Biochemist: A tyrosine sits on a helix of our target, the tail terminator from Caudoviricetes, with heavy-chain loops gathered around it. The antibody Fv is numbered sequentially along each chain.

Target: MTVSTIATGIAILQPHYPGVGIGTRFPNDPDPAVPRPDRFIRLSRAGGDRDPALDHPRIIVEFLDIDEVRGELDCYRGYDILAAAGGGGPYAGAWVTGWEGNTIAQFDDPDLPSHTRWQFSGHLHILTRS

Starting Fv: VH: EVQLVESGGGLVQPGGSLRLSCAASEFNFDYKLMSWVRQAPGKGLEWVSVIIPKRLISYADSVKGRFTISRDNSKNTLYLQMNSLRAEDTGVYYCARALAFALAYWGQGTLVTVSS VL: DIQMTQSPSSLSASVGDRVTITCQASQDISIYLNWYQQKPGKAPKLLIFDASRLQTGVPSRFSASGSGTDFTFTISSLQPEDIATYYCHQNDRLPLTFGQGTRLEIK

A model of the two together, with the target as the first chain:
Amino acid sequence: MTVSTIATGIAILQPHYPGVGIGTRFPNDPDPAVPRPDRFIRLSRAGGDRDPALDHPRIIVEFLDIDEVRGELDCYRGYDILAAAGGGGPYAGAWVTGWEGNTIAQFDDPDLPSHTRWQFSGHLHILTRS
Amino acid sequence: EVQLVESGGGLVQPGGSLRLSCAASEFNFDYKLMSWVRQAPGKGLEWVSVIIPKRLISYADSVKGRFTISRDNSKNTLYLQMNSLRAEDTGVYYCARALAFALAYWGQGTLVTVSS
Amino acid sequence: DIQMTQSPSSLSASVGDRVTITCQASQDISIYLNWYQQKPGKAPKLLIFDASRLQTGVPSRFSASGSGTDFTFTISSLQPEDIATYYCHQNDRLPLTFGQGTRLEIK
């Protein structure tokens, strides 16, 4: 049974951000009729070389917000939620054994000047039981 | 299980300094948000400071410029350096491990008394 | 800074009573409101986070609800070991702020 890393990350985060969209794309990217949200959490698998340790998939988590202070605090909250998820589950069919987080930083998107972007990356340690 | 043990409290005169320590067991500090909270005798809880992995340090306004939070990950120890102490800094100082800024695990506290 | 106002400041109740404590935030804090119990001479203990979620090991007689600015904490059937001061605490933004506390006694 294959477990989606992104689905696991969303399942960990979503209960702590009620009413906030969490996904792989802004909802207005594929459908321009959908308004751009003021606040969105975007997850992706890290680019570059494939990680040979697939039990520790790498993700990027971006906190996009028109409110810079809220975006920053959302990012710190999300980092710690992921760090605390170890020994927990199931999250979308996965058990999480740990988190190894990297630098938290602000990297605004020049194509989205209305929003700040606070982000981090890290390795989500996942175990699936049949 | 997480255990937090504070030390370094004591009696000090106004204008003096103390360094509090908080030793943690059972977890690696590298990824954990840690905080100091204080309580004056007979009074409520007051947040003092937080340190977040990867670069956030923040303080309550009442202690900014006088207190410094730090940690030594190799010793799993959190510190609070308190300078220019005032009588209103008197209280029990708790170390806590925060989960998304909720204070989930607490030490037993160490008493700081600032008195002439 | 966000001001947190608890009501009442103190409360006496009998074993078995339903006890309700309220907490009001000066600004909208969404669900980012926590409840702590502090017994005399002890460190605080987290009971409830995210407005309504029980921390592991907390008895089911404790519950809470609310969002935005108005929050409620309830003990459905008071037990003798529930003598404590109860604090609400917002973690929506820095500085973190606590309510002034509610001292609960048994009649």
């Amino acid at each position: 049974m294959t477990v989606s890393t992104i689905a696991t990350g969303i399942a960990i985060l979503q209960p702590h951000y009620p009413g906030v969209g969490i996904g792989t794309r802004f909802p207005n990217d594929p459908d321009p009729a959908v308004p751009r949200p003021d606040r969105f959490i975007r997850l992706s698998r890290a680019g570059g070389d494939r990680d040979p340790a697939l039990d520790h998939p790498r993700i990027i988590v971006e906190f996009l917000d028109i409110d810079e202070v809220r975006g920053e605090l959302d990012c710190y909250r999300g980092y710690d939620i992921l760090a605390a998820a170890g020994g927990g589950g199931p999250y979308a069919g996965a058990w999480v054994t740990g988190w190894e987080g990297n630098t938290i930083a602000q990297f605004d998107d020049p194509d989205l000047p209305s929003h700040t972007r606070w982000q981090f990356s890290g390795h989500l340690h996942i175990l699936t039981r049949s | 299980e997480v255990q937090l043990v504070e030390s370094g409290g004591g009696l000090v005169q106004p204008g003096g300094s103390l360094r509090l320590s908080c030793a943690a067991s059972e977890f690696n500090f590298d990824y954990k948000l840690m905080s100091w909270v204080r309580q004056a005798p007979g009074k409520g809880l007051e947040w003092v400071s937080v340190i977040i992995p990867k670069r956030l340090i923040s303080y309550a306004d009442s202690v900014k410029g006088r207190f410094t939070i730090s940690r030594d990950n190799s010793k799993n120890t959190l510190y609070l350096q308190m300078n220019s102490l005032r009588a209103e800094d008197t209280g029990v100082y708790y170390c806590a491990r925060a989960l998304a800024f909720a204070l989930a695990y607490w030490g037993q506290g160490t008493l700081v008394t600032v008195s002439s | 800074d966000i001001q947190m106002t608890q009501s009442p400041s103190s409360l006496s109740a009998s074993v078995g009573d339903r006890v309700t404590i309220t907490c009001q935030a000066s600004q909208d804090i969404s669900i980012y409101l926590n409840w702590y119990q502090q017994k005399p001479g002890k460190a605080p203990k987290l009971l409830i986070f995210d407005a309504s979620r029980l921390q592991t090991g907390v008895p089911s007689r404790f519950s809470a609800s609310g969002s935005g600015t108005d929050f409620t904490f309830t003990i459905s059937s008071l037990q003798p070991e529930d003598i404590a001061t109860y604090y609400c605490h917002q973690n929506d933004r820095l500085p973190l702020t606590f309510g002034q506390g509610t001292r609960l006694e048994i009649k």

What surrounds that tyrosine?

Structural biologist: Target Y76 meets VH I52, L56 and F101. Nearby, VH Y31 rests against target Y79, while the light chain reaches target H16, P18, L73 and R77. Every structure and binding change here comes from computation, not measurement. Each mutant is compared with the best design so far, the reference.

Biochemist: What do VH K32R, VH P53S and VL P95T do?

Structural biologist: They are predicted to boost binding, and this mutant becomes the reference. VH K32 only grazed target D80, whereas arginine forms a salt bridge with it. VH S53 brushes target Y76, and VL 95 stays off the target. VH Y31 also gains contact with target Y76 and I104, and VH L56 with E72. No single mutation can take the credit.

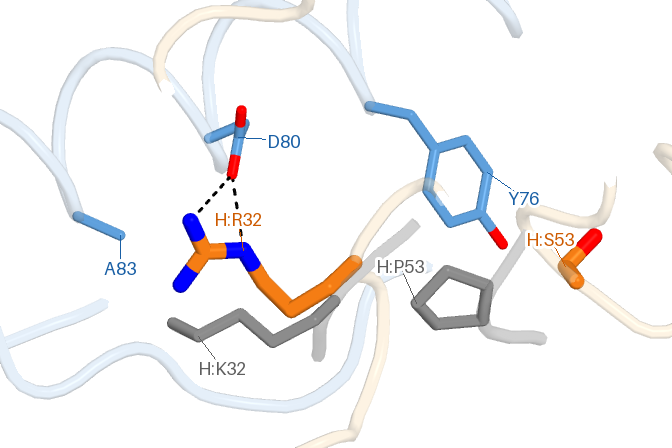
VH K32R and P53S near target Y76, D80 and A83, with the old binder laid onto the new pose, old side chains gray, new ones orange and target residues blue. Here and below, any dashes link polar atoms that lie close in one sampled model; only those that persist from model to model count as bonds in the text.

Biochemist: And VH I52Y, VH A100Y and VL D92Q?

Structural biologist: That mutant ranks far lower. VH Y52 adds target L73 to its Y76 contact. VH Y100 extends from target I81 to H16 and A84, with backbone hydrogen bonds to R77 and D80. VL Q92 loses only faint contacts. The added contacts don't explain the drop.

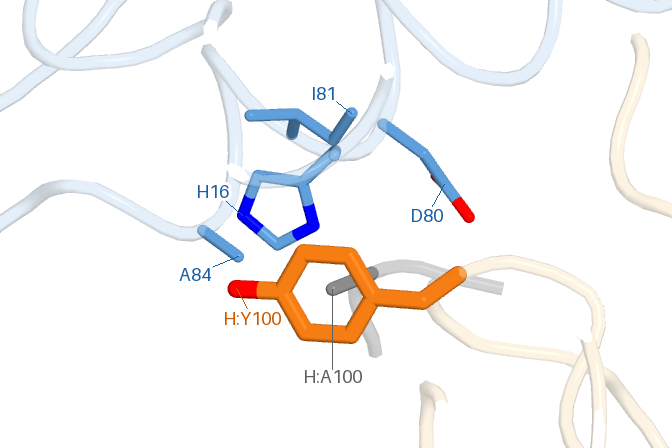
VH A100Y beside target H16, D80, I81 and A84.

Biochemist: How about VH Y31F, VH A100R and VL D50T?

Structural biologist: The set is computed to be strongly unfavorable, with no reliable placement of the Fv. It removes the VL D50 carboxylate that hydrogen-bonds to target H16, strips the hydroxyl from VH Y31, and puts a long, charged side chain where alanine met hydrophobic target I81. Any could contribute.

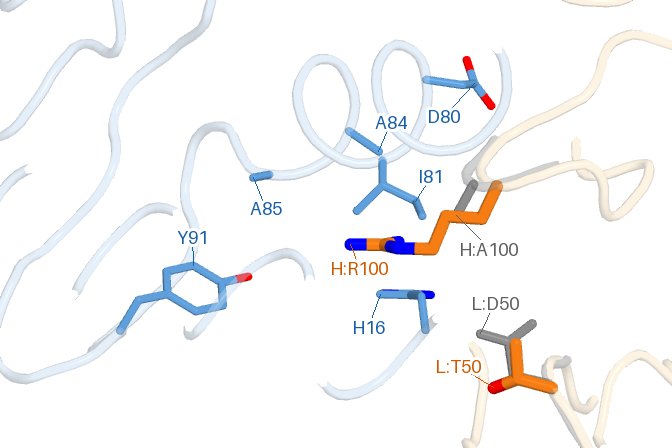
VH A100R and VL D50T laid onto the earlier pose, near target H16, D80, I81 and A84.

Biochemist: What happens with VH L56Y, VL Y32L and VL L94F?

Structural biologist: They underperform badly in silico, and the binding geometry is uncertain. Leucine cannot reproduce the hydrogen bond from VL Y32 to the target H16 backbone. The new rings may also crowd target E72, L73 and Y76, where the original leucines lay.

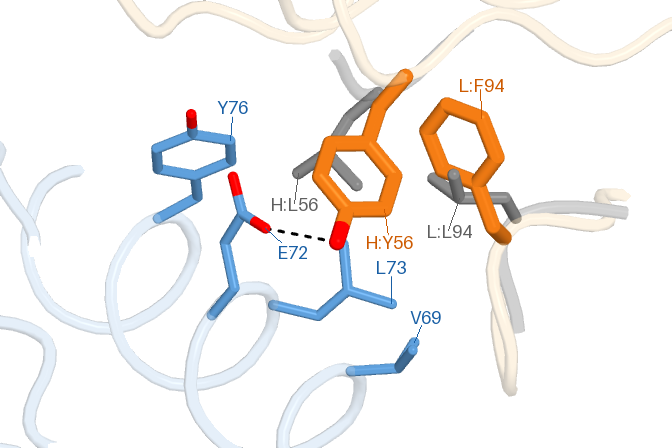
VH L56Y and VL L94F near target V69, E72, L73 and Y76.

Biochemist: And VH L33M with VL D92N?

Structural biologist: The ranking is essentially unchanged, so the reference stays. Neither residue at VH 33 steadily touches the target, and VL 92 only skims target R77, charged or not.

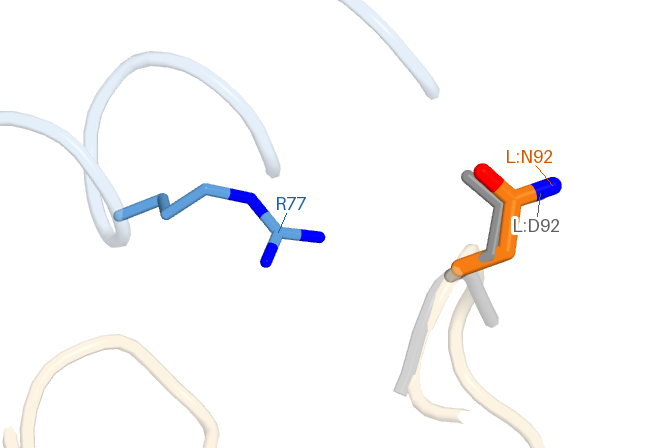
VL D92N beside target R77.

Biochemist: What about VH Y31S with VH L56D?

Structural biologist: They are expected to hurt considerably. VH Y31 spanned target Y76, Y79, T103 and I104, but serine keeps only Y79. VH D56 hydrogen-bonds to target Y76 yet brings a negative charge close to E72. Lost packing and repulsion are both plausible causes.

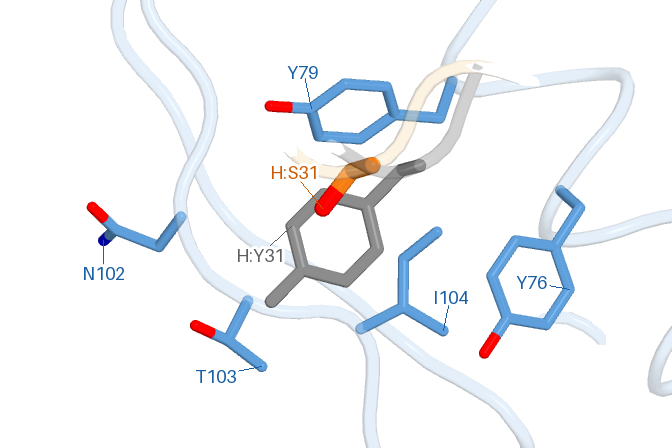
VH Y31S with target Y76, Y79, T103 and I104.

Biochemist: Where do VH L56H, VL I31L and VL L94W land?

Structural biologist: They rank far lower. VH H56 adds hydrogen bonds to target E72 and Y76, VL L31 keeps the P18 contact, and VL W94 spreads from L73 onto E72 and Y76. The contacts look richer and leave the result unexplained.

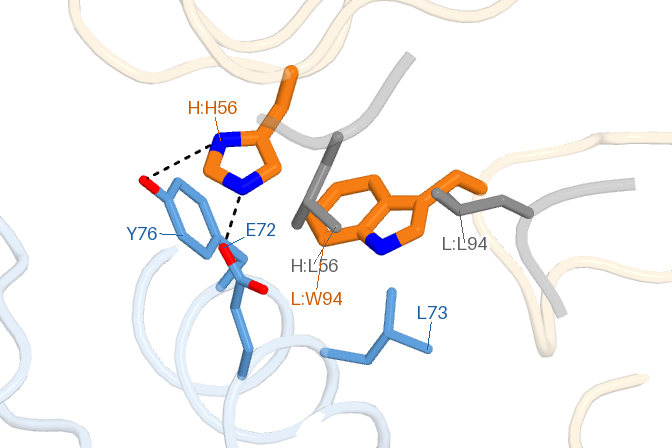
VH L56H and VL L94W against target E72, L73 and Y76.

Biochemist: Suppose VH L33M and VL D92N come with VH L99G?

Structural biologist: That combination outperforms the reference in silico and replaces it. VH L99 leaned on target A84, while glycine just grazes D80, and VL N92 makes a backbone hydrogen bond to target R77. The other two mutations were neutral as a pair, which points to L99G, at least in their company. Glycine may let the loop settle more comfortably.

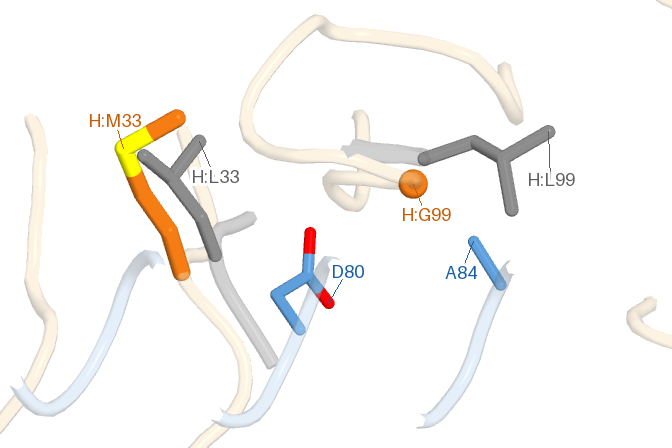
VH L99G and L33M, with target D80 and A84.

Biochemist: How do VH I52R and VL Y32W fare?

Structural biologist: They are predicted to diminish binding sharply, and no dependable complex emerges. Arginine replaces a compact hydrophobic partner for target Y76. Tryptophan is bulkier than VL Y32 and lacks its hydroxyl, so it may fit poorly between target H16 and R77.

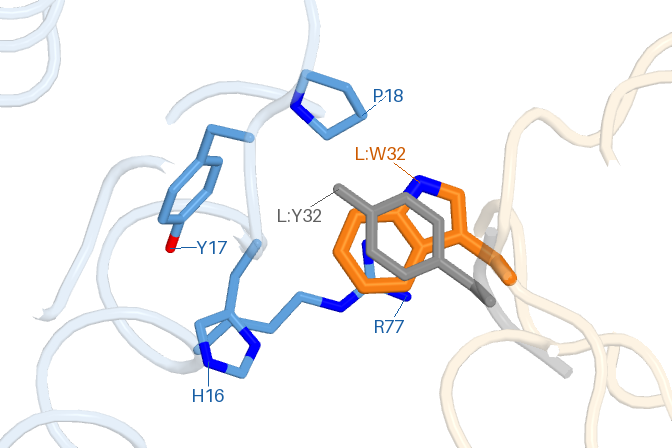
VL Y32W near target H16, Y17, P18 and R77.

Biochemist: And VH I52T, VL N92L and VL R93I?

Structural biologist: These are computed to be very unfavorable, without a trustworthy pose. Threonine offers target Y76 less hydrophobic surface, and isoleucine cannot keep the salt bridge from VL R93 to target D67. VL N92L might also disturb the backbone hydrogen bond to target R77.

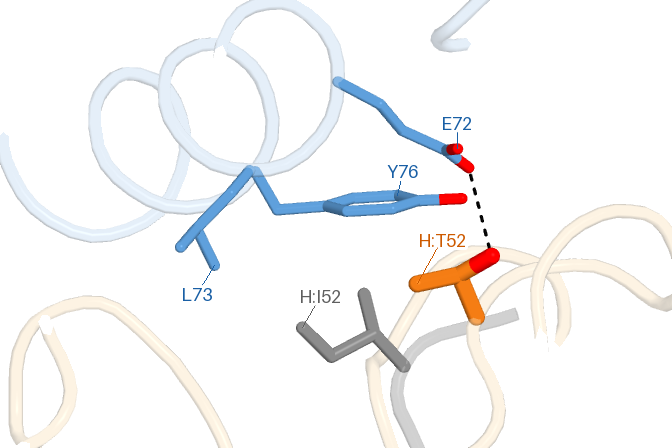
VH I52T near target E72, L73 and Y76.

Biochemist: What of VH N28S with VH R32K?

Structural biologist: The pair is expected to help, and is carried forward. VH S28 gives up a hydrogen bond to target Y79, while the restored lysine keeps the D80 salt bridge, so that bridge doesn't require arginine. VH S53 now hydrogen-bonds to target E72 and rests on Y76, which VH L56 leaves, and VL L94 reaches V69. The benefit may lie in this resettling.

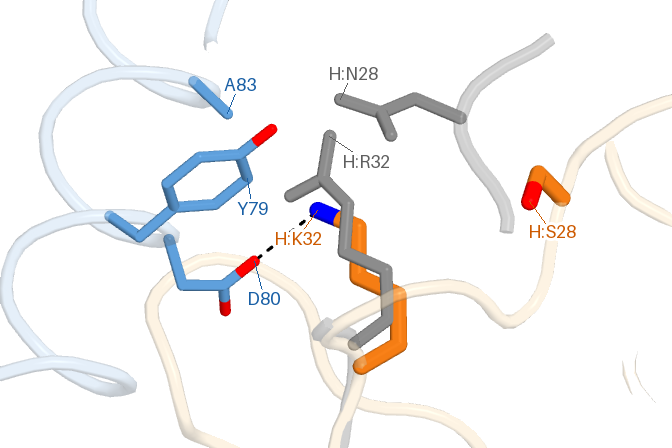
VH R32K and N28S near target Y79, D80 and A83.

Biochemist: And VH G99E with VL N92G?

Structural biologist: This mutant ranks lower. Both positions touch the target only lightly, before and after. VH L56 regains target Y76, but VL R93 loses its D67 salt bridge and VL L94 leaves V69. Glycine may loosen that light-chain loop, and glutamate may be unwelcome near target D80.

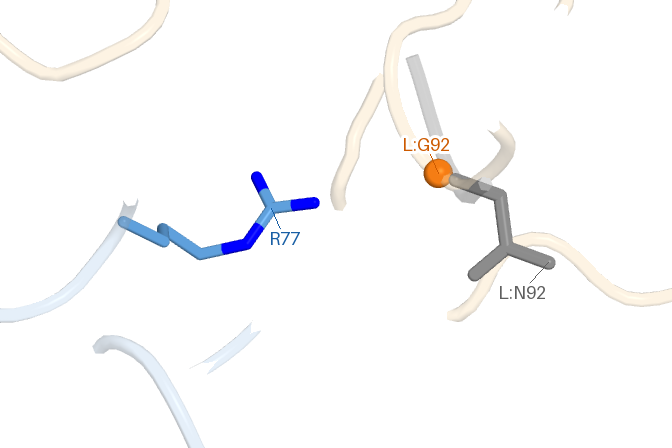
VL N92G beside target R77.

Biochemist: What about VH G99Q, VL D50S and VL R93W?

Structural biologist: They are expected to hurt greatly, and the Fv cannot be placed with confidence. VH 99 regains a side chain, while the light chain loses the charged groups that engaged target H16 and D67. Their separate costs are unknown.

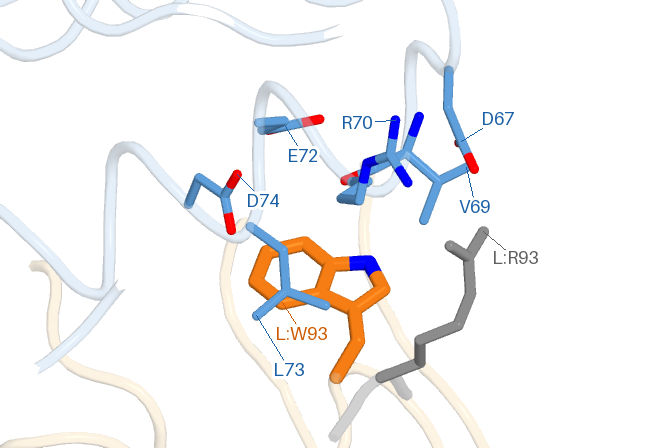
VL R93W laid onto the earlier pose, near target D67, V69, R70 and L73.

Biochemist: How about VH Y31H, S53T and F101E?

Structural biologist: The mutant underperforms by a wide margin in silico, and its pose shifts. VH F101 lay against target L73, Y76, R77 and D80, whereas glutamate merely brushes H16 and I81. VH H31 loses target T103 and I104, and VH T53 loses the E72 hydrogen bond. VL Y32 also leaves target R77. Losing the central phenyl ring is a plausible cause, though not an isolated one.

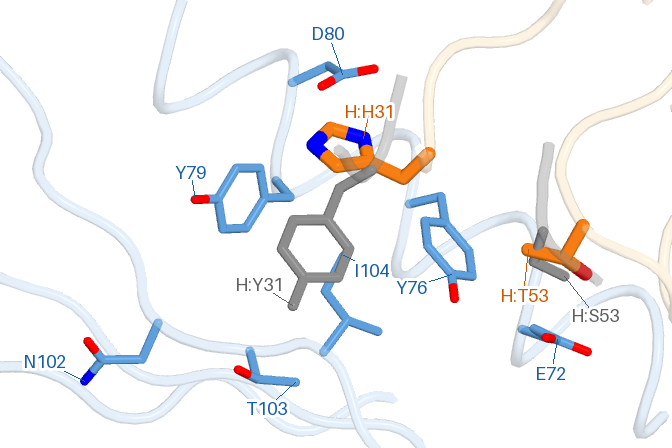
VH Y31H and S53T near target E72, Y76, Y79, T103 and I104.

Biochemist: And VH S53G, VL S30N and VL R93P?

Structural biologist: Predicted binding is much diminished, with no credible pose. Glycine removes the serine hydroxyl near target E72, and proline removes the D67 salt bridge while constraining the backbone. VL S30 had only skimmed target P18.

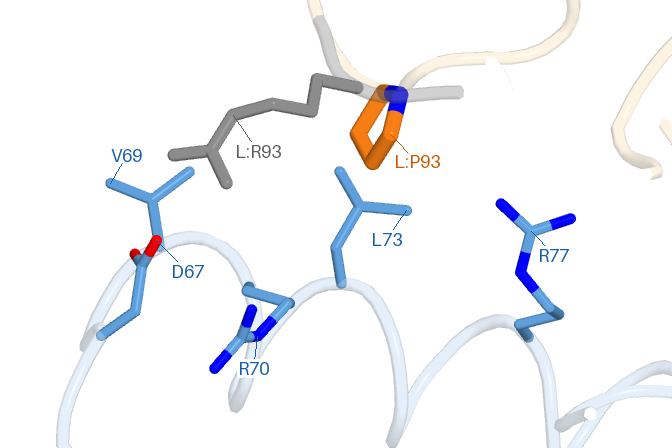
VL R93P laid onto the earlier pose, near target D67, V69, R70, L73 and R77.

Biochemist: Which design is best overall?

Structural biologist: The reference established by VH N28S and R32K. It ranks far higher than the start, with a confidently modelled interface. Its net mutations are VH N28S, L33M, P53S and L99G, plus VL D92N and P95T.

Final Fv: VH: EVQLVESGGGLVQPGGSLRLSCAASEFSFDYKMMSWVRQAPGKGLEWVSVIISKRLISYADSVKGRFTISRDNSKNTLYLQMNSLRAEDTGVYYCARAGAFALAYWGQGTLVTVSS VL: DIQMTQSPSSLSASVGDRVTITCQASQDISIYLNWYQQKPGKAPKLLIFDASRLQTGVPSRFSASGSGTDFTFTISSLQPEDIATYYCHQNNRLTLTFGQGTRLEIK

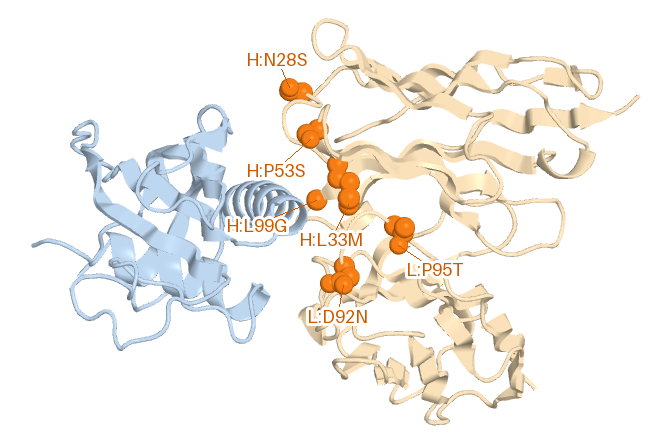
The final complex, with the target pale blue, the binder pale orange and side chains that differ from the start as orange spheres.

Biochemist: So what does this target want?

Structural biologist: The predictions favor a hydrophobic center on the target helix: phenylalanine at VH 101 across L73, Y76 and R77, isoleucine at VH 52 against Y76, and tyrosine at VH 31 reaching Y79 and I104. Leucines at VH 56 and VL 94 flank it.

Around that center, they favor positive side chains facing the target's acids: VH K32 at D80, VH R55 at E72 and VL R93 at D67. VH S53 hydrogen-bonds to target E72, VL Y32 and D50 to H16, and the VL N91 backbone to R77. Small residues suit VH 99 and 100.

They disfavor bulkier replacements for the aliphatic contacts, new acids near target E72 or D80, and loss of the aromatic or charged anchors. Those warnings come from combined mutations, so each is tentative, and extra contacts alone don't promise better predicted binding.